Designing a minibinder for a YbaB/EbfC family protein

The target is a YbaB/EbfC family DNA-binding protein from Mycobacteriales.

Target sequence: MTEPAHFAGAAVSRSGLISVETTETGLPLSISVDPSELGRDPEQLARDIVRLCRQAANRAKLMRRAALTEVGVGEDIMKRLGLPTADAVALQEAAEEDEIGYDPGSWLRTAYE

Starting binder sequence: QITKKQILRIIYAFIAELFDWLSGLSSEEIDQMMEEFQEAANKLSDDKKEELIPIFVKKFQKLFEKIKKKKK

The two are predicted to dock like this:
């Protein structure tokens, strides 16, 4: 089984009304928004979608990490490739579940309060 | 009731948030994203490529180039 050139990740909002699929860098491959969400504040909806894209990207990177682990690649190489650990992703996703708790270590600017 | 104005505001807000996120990526990450984008565009059907994707691709290519010019 050969390693795919790129991995895709997915994320869904807690309500299930927004879902995204992205590449490892977070490029949106698909975005699904229930019509009921289209009446929301545009800036808040946009932030939710980008948050989901970030989560999907991290999940795609975990798939690459798992594939490299299966063929014996060590942690030093994975660190150089910028692949997050499962613990780091879980920590970031937990922080993002808070309404105002953006992860300060993300590549986005500081979270809104 | 959803209006055309509301749809445009959502799209504009999304592009603004996306730009902020992309501005935080390294040049290597932007190059990787451009490669991923090109591969995804190549997999789309000819009908979809003909109408919507060329407009989208052009906008993203302009965005990627602008961001790379800002980085050192």

All structures and binding effects here, however plausible, are computed predictions and not measurements.

Problem 1. What happens when the starting binder takes Ala13→Tyr and Trp21→Ile in helix 1, plus Gly24→Ile in the following loop?

Solution. The modelled interface deteriorates, and the binder cannot be placed reliably. Ala13 sits against target Pro42 and Glu43, where tyrosine may not fit, while isoleucine is unlikely to match Trp21's spread over target Gly26, Val50, Cys53 and Arg54. Gly24 has no lasting contact. The starting design remains the running best.

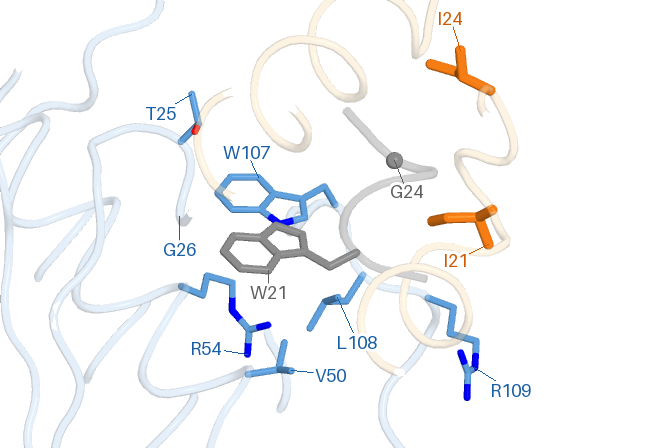
Trp21→Ile and Gly24→Ile laid onto the earlier pose near target Gly26, Val50 and Arg54, with old side chains gray, new ones orange and target residues blue. Only one of the repeated predictions is pictured each time, with dashes for its possible hydrogen bonds; a bond that most other predictions lack is treated as absent in the text.

Problem 2. How does the binder fare with Leu18→Asn in helix 1, Leu25→Phe in a loop and Glu39→Phe in helix 2?

Solution. The modelled interface deteriorates sharply, leaving no trustworthy pose. Phenylalanine cannot keep Glu39's hydrogen bond to target His6. Leu18 only grazes target Val50 and Leu25 makes no regular contact, though a polar asparagine might disturb the binder's own packing. All three substitutions are dropped.

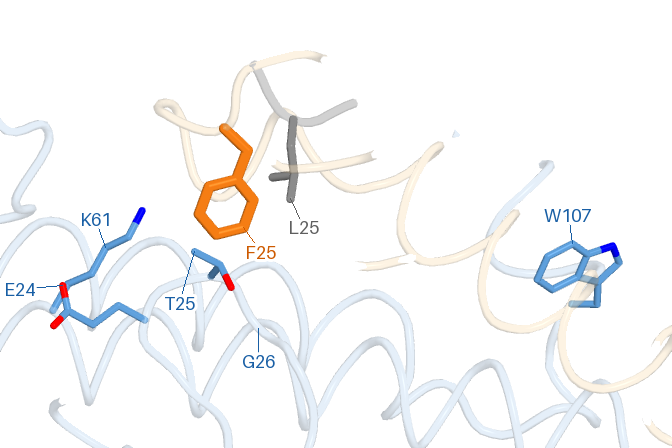
Leu25→Phe with target Glu24, Thr25 and Gly26.

Problem 3. What follows from Phe14→Leu in helix 1 together with Ser45→Pro in a loop?

Solution. The modelled interface improves greatly, and both substitutions enter the running best. Phe14 lay against target Ile31, Ile49 and Val50; the smaller leucine meets Ala46 and Ile49, and the pose shifts. Binder Gln32 and Met33 leave target Thr25, and Met33 also leaves Gly26. In exchange, binder Leu18, Ile53 and Val57 reach target Pro28, Ile31 and Leu29, respectively. Leucine may let helix 3 settle onto this hydrophobic surface, but Pro45, though away from the target, could contribute by stiffening its loop.

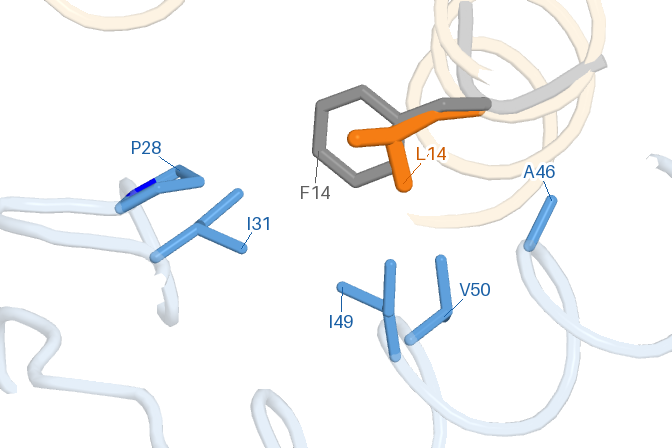
Phe14→Leu with target Ile31, Ala46, Ile49 and Val50.

Problem 4. What do Arg9→Met in helix 1 and Phe60→Asn and Gln61→Ser in helix 3 do?

Solution. A large deterioration follows in the modelled interface, with no dependable pose. In the running best, which stands, Arg9 touches target Pro42 and Phe60 covers target Leu27 and Pro28. Gln61 rests on Leu27 and hydrogen-bonds to the target backbone at Pro28 and Leu29. The short, polar replacements in helix 3 probably give up both cover and reach.

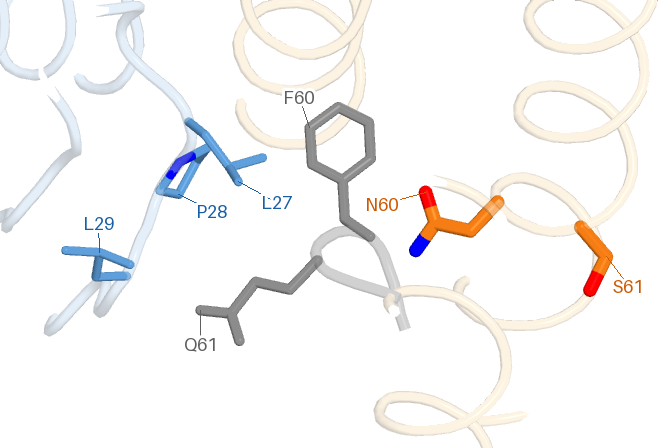
Gln61→Ser and Phe60→Asn laid onto the earlier pose by target Leu27, Pro28 and Leu29.

Problem 5. How does helix 1 respond to Arg9→Leu, Ala13→Pro and Leu18→Gln?

Solution. The modelled interface deteriorates badly, the placement becomes uncertain, and nothing is kept. Arg9 and Ala13 both meet target Pro42, and a proline in mid-helix is likely to distort that stretch. Glutamine also brings a polar group to where Leu18 nestles against the nonpolar target Pro28 and Val50.

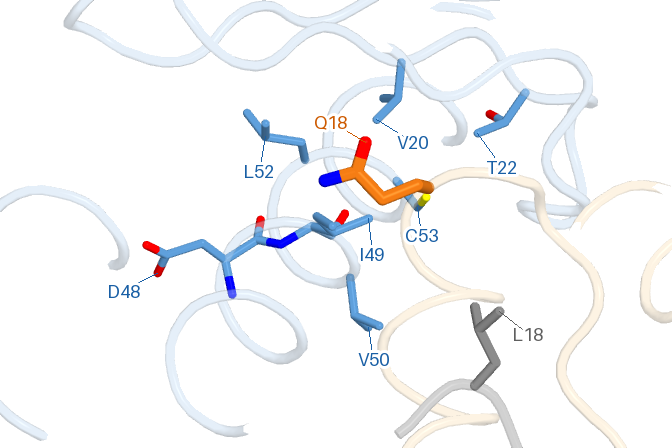
Leu18→Gln laid onto the earlier pose near target Ile49, Val50 and Cys53.

Problem 6. What comes of Gln6→Met, Arg9→Tyr and Leu18→Ser, all in helix 1?

Solution. The modelled interface deteriorates steeply, and no convincing pose emerges. Methionine cannot reproduce Gln6's hydrogen bonds to the target backbone at Leu38 and Arg40, tyrosine brings a rigid ring to target Pro42, and serine offers little to target Pro28 and Val50. Each polar replacement of Leu18 has accompanied a large loss, though never alone. The running best holds.

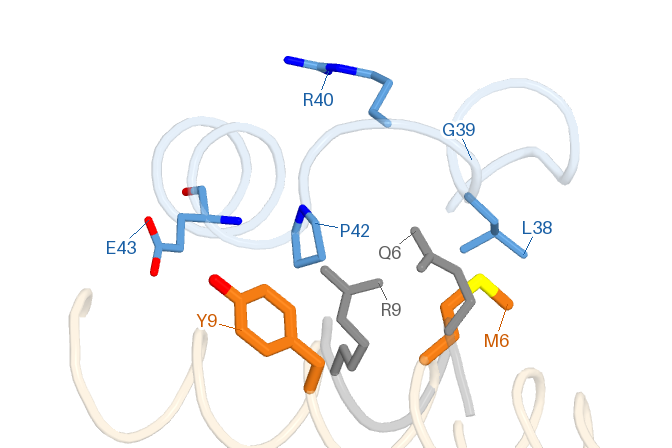
Gln6→Met and Arg9→Tyr laid onto the earlier pose beside target Leu38, Arg40 and Pro42.

Problem 7. What is the effect of Ile2→Glu near the N-terminus, with Ile10→Val and Leu14→Phe in helix 1?

Solution. The modelled interface deteriorates, so the set is discarded. Binder positions 2 and 10 both lose target Leu38, and Gln6 loses its hydrogen bonds. The restored Phe14 touches more of the target than leucine does (Pro28, Ile31, Ile49, Val50 and Cys53), but binder Leu18 comes off Pro28. The ring may crowd its neighbours: a wider reach need not mean a better fit.

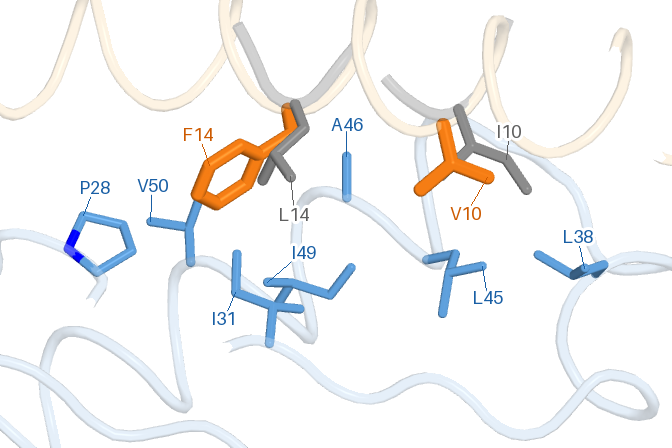
Leu14→Phe and Ile10→Val with target Pro28, Ile31, Leu38, Leu45 and Ile49.

Problem 8. Where do Gln6→Asp and Ile10→Thr in helix 1, plus Phe60→Asp in helix 3, lead?

Solution. They lead to a severe deterioration of the modelled interface and an unresolved pose, and are set aside. Aspartate is poorly suited to Gln6's backbone hydrogen bonds. Threonine adds polarity where Ile10 meets target Leu38, Pro42 and Leu45, and Asp60 replaces the ring over target Leu27 and Pro28 with a charge that is probably costly to bury.

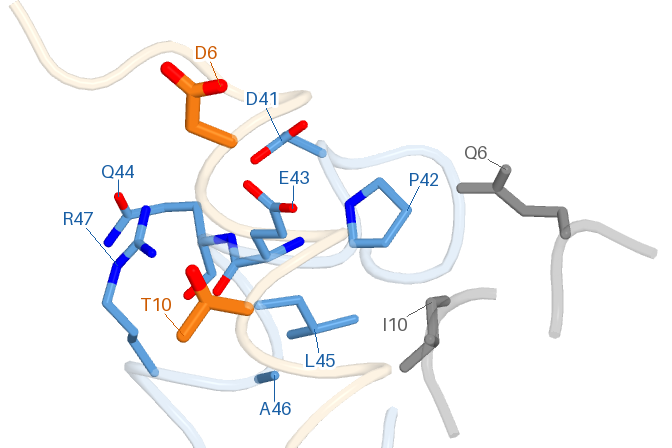
Ile10→Thr and Gln6→Asp laid onto the earlier pose near target Pro42, Glu43 and Leu45.

Problem 9. How do Gln61→Asn and Phe64→Leu in helix 3 compare with the running best?

Solution. The modelled interface deteriorates, and neither is retained. Asparagine, one carbon shorter than glutamine, keeps the hydrogen bond to target Pro28 but loses the one to Leu29 and the packing against Leu27. Leu64 still touches target Leu27, perhaps covering it less fully than a ring.

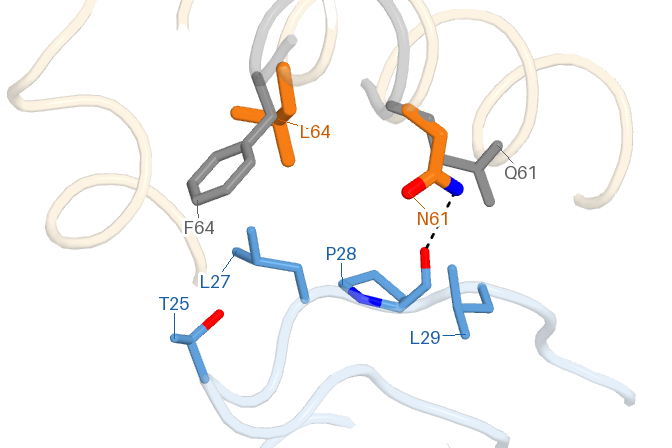
Gln61→Asn and Phe64→Leu with target Leu27, Pro28 and Leu29.

Problem 10. What results from Trp21→Arg in helix 1 and Ile53→Tyr in helix 3?

Solution. The modelled interface deteriorates markedly, with no credible placement. Trp21 lies against target Arg54, which would be expected to repel an arginine. Ile53 fits against target Ile31 and Val33, where tyrosine may be too bulky. Either could be responsible, and both are dropped.

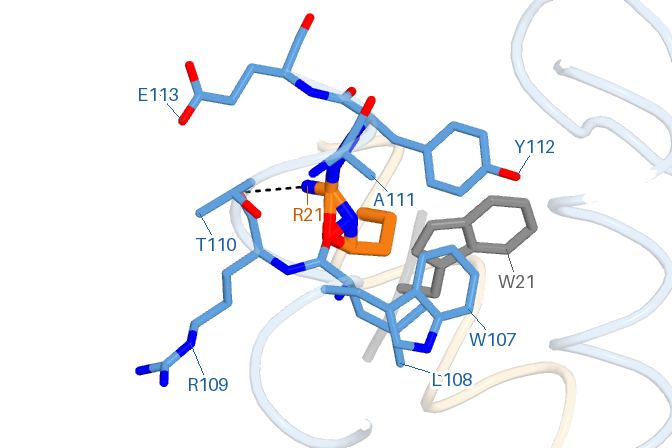
Trp21→Arg with target Trp107, Arg109 and Tyr112.

Problem 11. What happens with Ile2→Leu near the N-terminus and Phe64→His in helix 3?

Solution. The modelled interface deteriorates, and the running best is unchanged. Binder position 2 still touches target Leu38 and position 64 still touches target Leu27, so the contacts offer no explanation. Histidine may simply be a less hydrophobic partner for leucine.

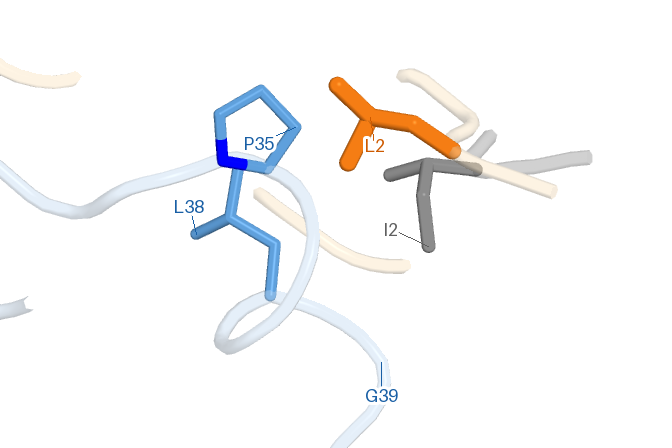
Ile2→Leu with target Pro35, Leu38 and Gly39.

Problem 12. How do Ile10→Val and Trp21→Glu in helix 1, with Phe64→Tyr in helix 3, play out?

Solution. The modelled interface improves, and all three pass into the running best. Glu21 gives up tryptophan's contacts with target Gly26 and Cys53, but keeps Val50 and forms a salt bridge with Arg54. Tyr64 stays on target Leu27. Val10 holds target Pro42 and Leu45 while losing Leu38, binder Gln6 loses its hydrogen bonds, and binder Leu14 slips off target Ala46. The charge pairing plausibly offsets these losses, though this step does not isolate it.

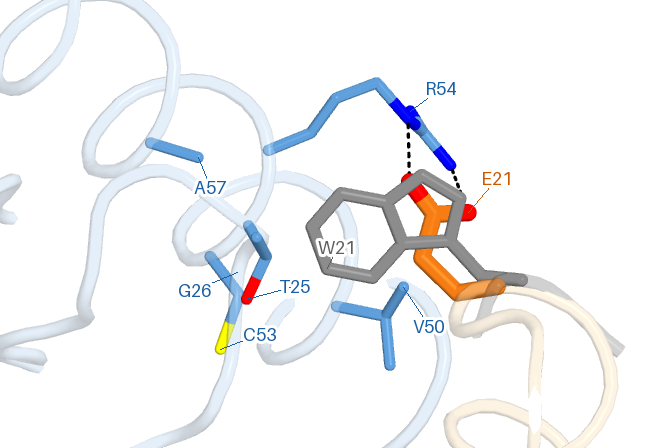
Trp21→Glu with target Gly26, Val50, Cys53 and Arg54.

Problem 13. What is the result of Leu14→Thr and Glu17→Phe in helix 1, plus Tyr64→Trp in helix 3?

Solution. The modelled interface deteriorates heavily, so none carries forward. Leu14 presses against target Ile49, whereas threonine only brushes it, Ala46 and Val50. Phe17 keeps glutamate's contacts with target Ala46, Arg47 and Val50 and adds Glu43, but removes the negative charge beside Arg47. Trp64 remains on target Leu27, which binder Gln61 also meets. Looser packing and the lost charge are both likely costs.

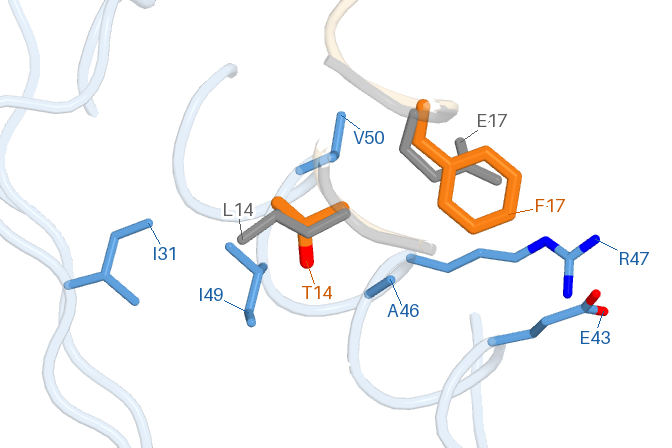
Glu17→Phe and Leu14→Thr with target Ala46, Arg47, Ile49 and Val50.

Problem 14. What do Leu25→Phe in a loop, Asp31→Glu in helix 2 and Glu50→Met in helix 3 change?

Solution. The modelled interface is essentially unchanged, and the running best stays. Binder positions 25 and 31 remain clear of the target. Met50 packs against target Pro35 and Leu38, where glutamate only skimmed Pro35, yet this extra hydrophobic contact brings no evident gain.

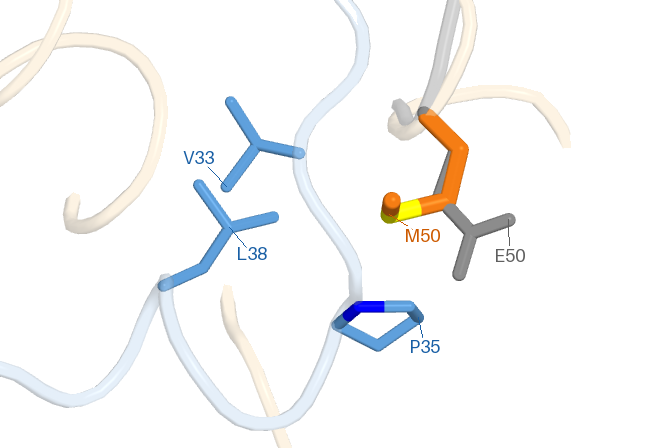
Glu50→Met with target Val33, Pro35 and Leu38.

Problem 15. How does the design respond to Ala16→Gly in helix 1 and Asn42→Asp in helix 2?

Solution. The modelled interface holds about level, and the pair is not adopted. Neither position engages the target before or after, which fits the outcome. Binder Gln61 picks up a contact with target Leu27 without apparent benefit.

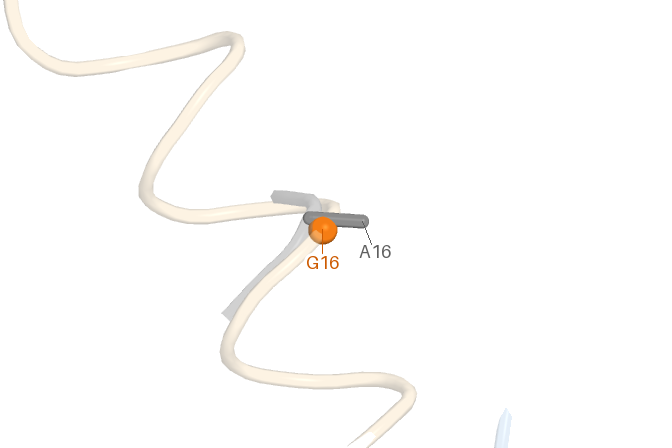
Ala16→Gly, with no target residue close enough to draw.

Problem 16. What follows from Glu17→Tyr and Glu21→Arg in helix 1, with Tyr64→Phe in helix 3?

Solution. The modelled interface deteriorates sharply, and all three are rejected. Tyr17 keeps glutamate's packing and hydrogen-bonds to target Arg47, and Phe64 stays on target Leu27. However, Arg21 replaces the salt bridge to target Arg54 with two positive charges close together, and binder Leu22 loses target Gly26. Removing both acids opposite the target's arginines is the likeliest cause.

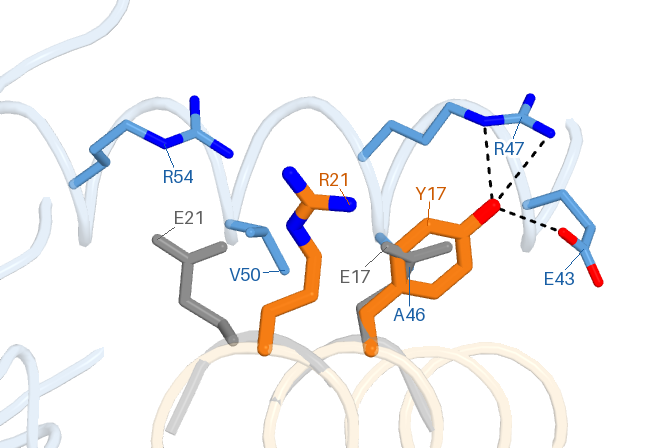
Glu17→Tyr and Glu21→Arg with target Arg47, Val50 and Arg54.

Problem 17. What comes of Ile30→Arg and Asn42→Asp in helix 2, together with Glu65→Tyr in helix 3?

Solution. The modelled interface improves, making this trio part of the running best. Tyr65 reaches target Leu27, which glutamate did not, while binder positions 30 and 42 stay off the target. Binder Leu14 regains target Ala46, and Gln61 gains packing on target Leu27 but loses its hydrogen bond to Leu29. Added aromatic cover is an appealing explanation, since Asp42 also appears in the neutral step 15, but an indirect effect of Arg30 remains possible.

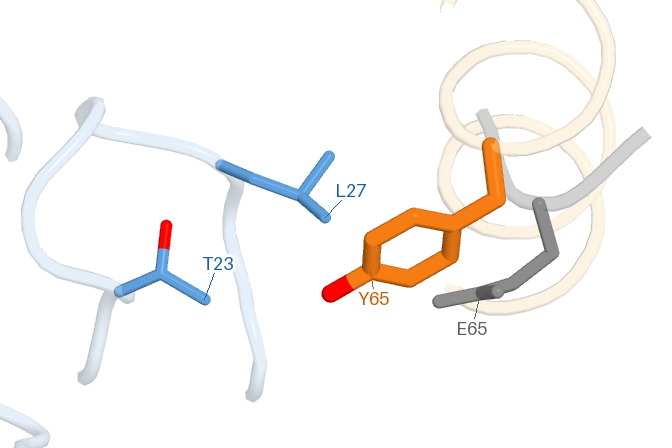
Glu65→Tyr with target Thr23 and Leu27.

Problem 18. How do Glu17→Gln and Glu21→Arg in helix 1 and Tyr65→Trp in helix 3 fare?

Solution. The modelled interface deteriorates, leaving the running best in place. Gln17 loses target Val50 but hydrogen-bonds to Glu43 and to the backbone of Arg47. Trp65 adds target Glu3 to Leu27, and binder Gln61 recovers its bond to target Leu29. These gains apparently cannot make up for losing both acids and again placing Arg21 beside target Arg54.

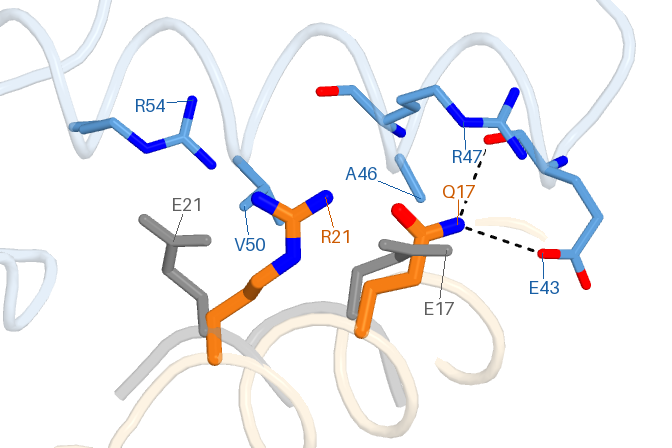
Glu17→Gln and Glu21→Arg with target Glu43, Arg47 and Arg54.

Problem 19. What is the effect of Ile7→Val and Glu21→Tyr in helix 1, plus Glu28→Ala in helix 2?

Solution. The modelled interface stays much the same, and none is kept. Val7 nearly loses isoleucine's contact with target Leu38, and binder position 28 remains off the target. Tyr21 trades the salt bridge for packing against target Gly26 and Arg54 while keeping Val50, and binder Gln61 gains packing and a hydrogen bond at target Leu29. The salt bridge thus seems replaceable.

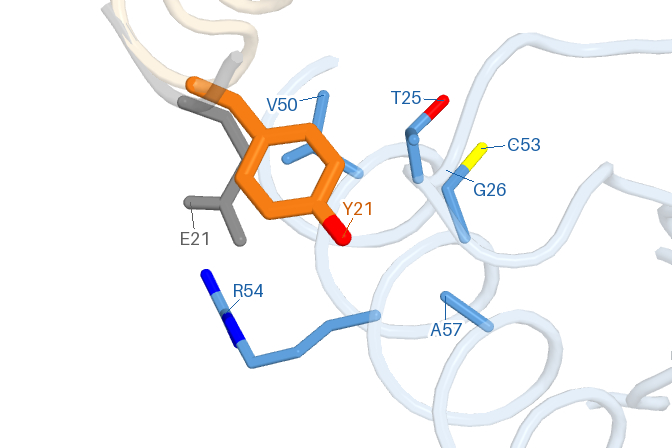
Glu21→Tyr with target Gly26, Val50 and Arg54.

The best design overall comes from step 17, with a confidently modelled interface that improves greatly on the start. It carries Ile10→Val, Phe14→Leu, Trp21→Glu, Ile30→Arg, Asn42→Asp, Ser45→Pro, Phe64→Tyr and Glu65→Tyr.

Final binder sequence: QITKKQILRVIYALIAELFDELSGLSSEERDQMMEEFQEAADKLPDDKKEELIPIFVKKFQKLYYKIKKKKK

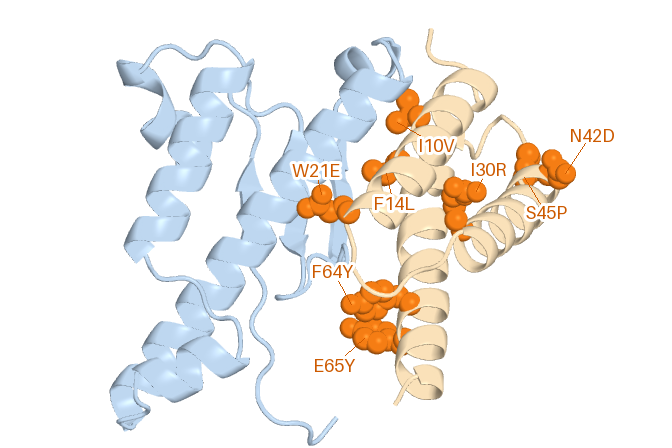
The final complex, with the target pale blue, the binder pale orange and side chains that differ from the start as orange spheres.

The predictions favor a binder that holds this target with helices 1 and 3, though substitutions made in groups leave each position's role an inference. Helix 1 does best with an aliphatic face: Ile2 and Ile7 on target Leu38, Val10 and a small Ala13 at target Pro42, Leu14 on target Ala46 and Ile49, and Leu18 on target Pro28 and Val50. Opposite the target's Arg47 and Arg54, the predictions favor glutamate at binder position 17 and glutamate or tyrosine at 21.

In helix 3, they favor aliphatic Ile53 and Val57 against target Leu29, Ile31 and Val33, and aromatic rings at 60, 64 and 65 around target Leu27, with Tyr64 also hydrogen-bonding to target Thr25. Binder Gln61 supplies the length to touch Leu27 while bonding to the target backbone at Pro28.

They disfavor arginine facing target Arg54, short polar side chains at binder positions 10, 14, 18 and 60, a shortened side chain at 61, proline within helix 1, and added bulk at 13, 14 or 53.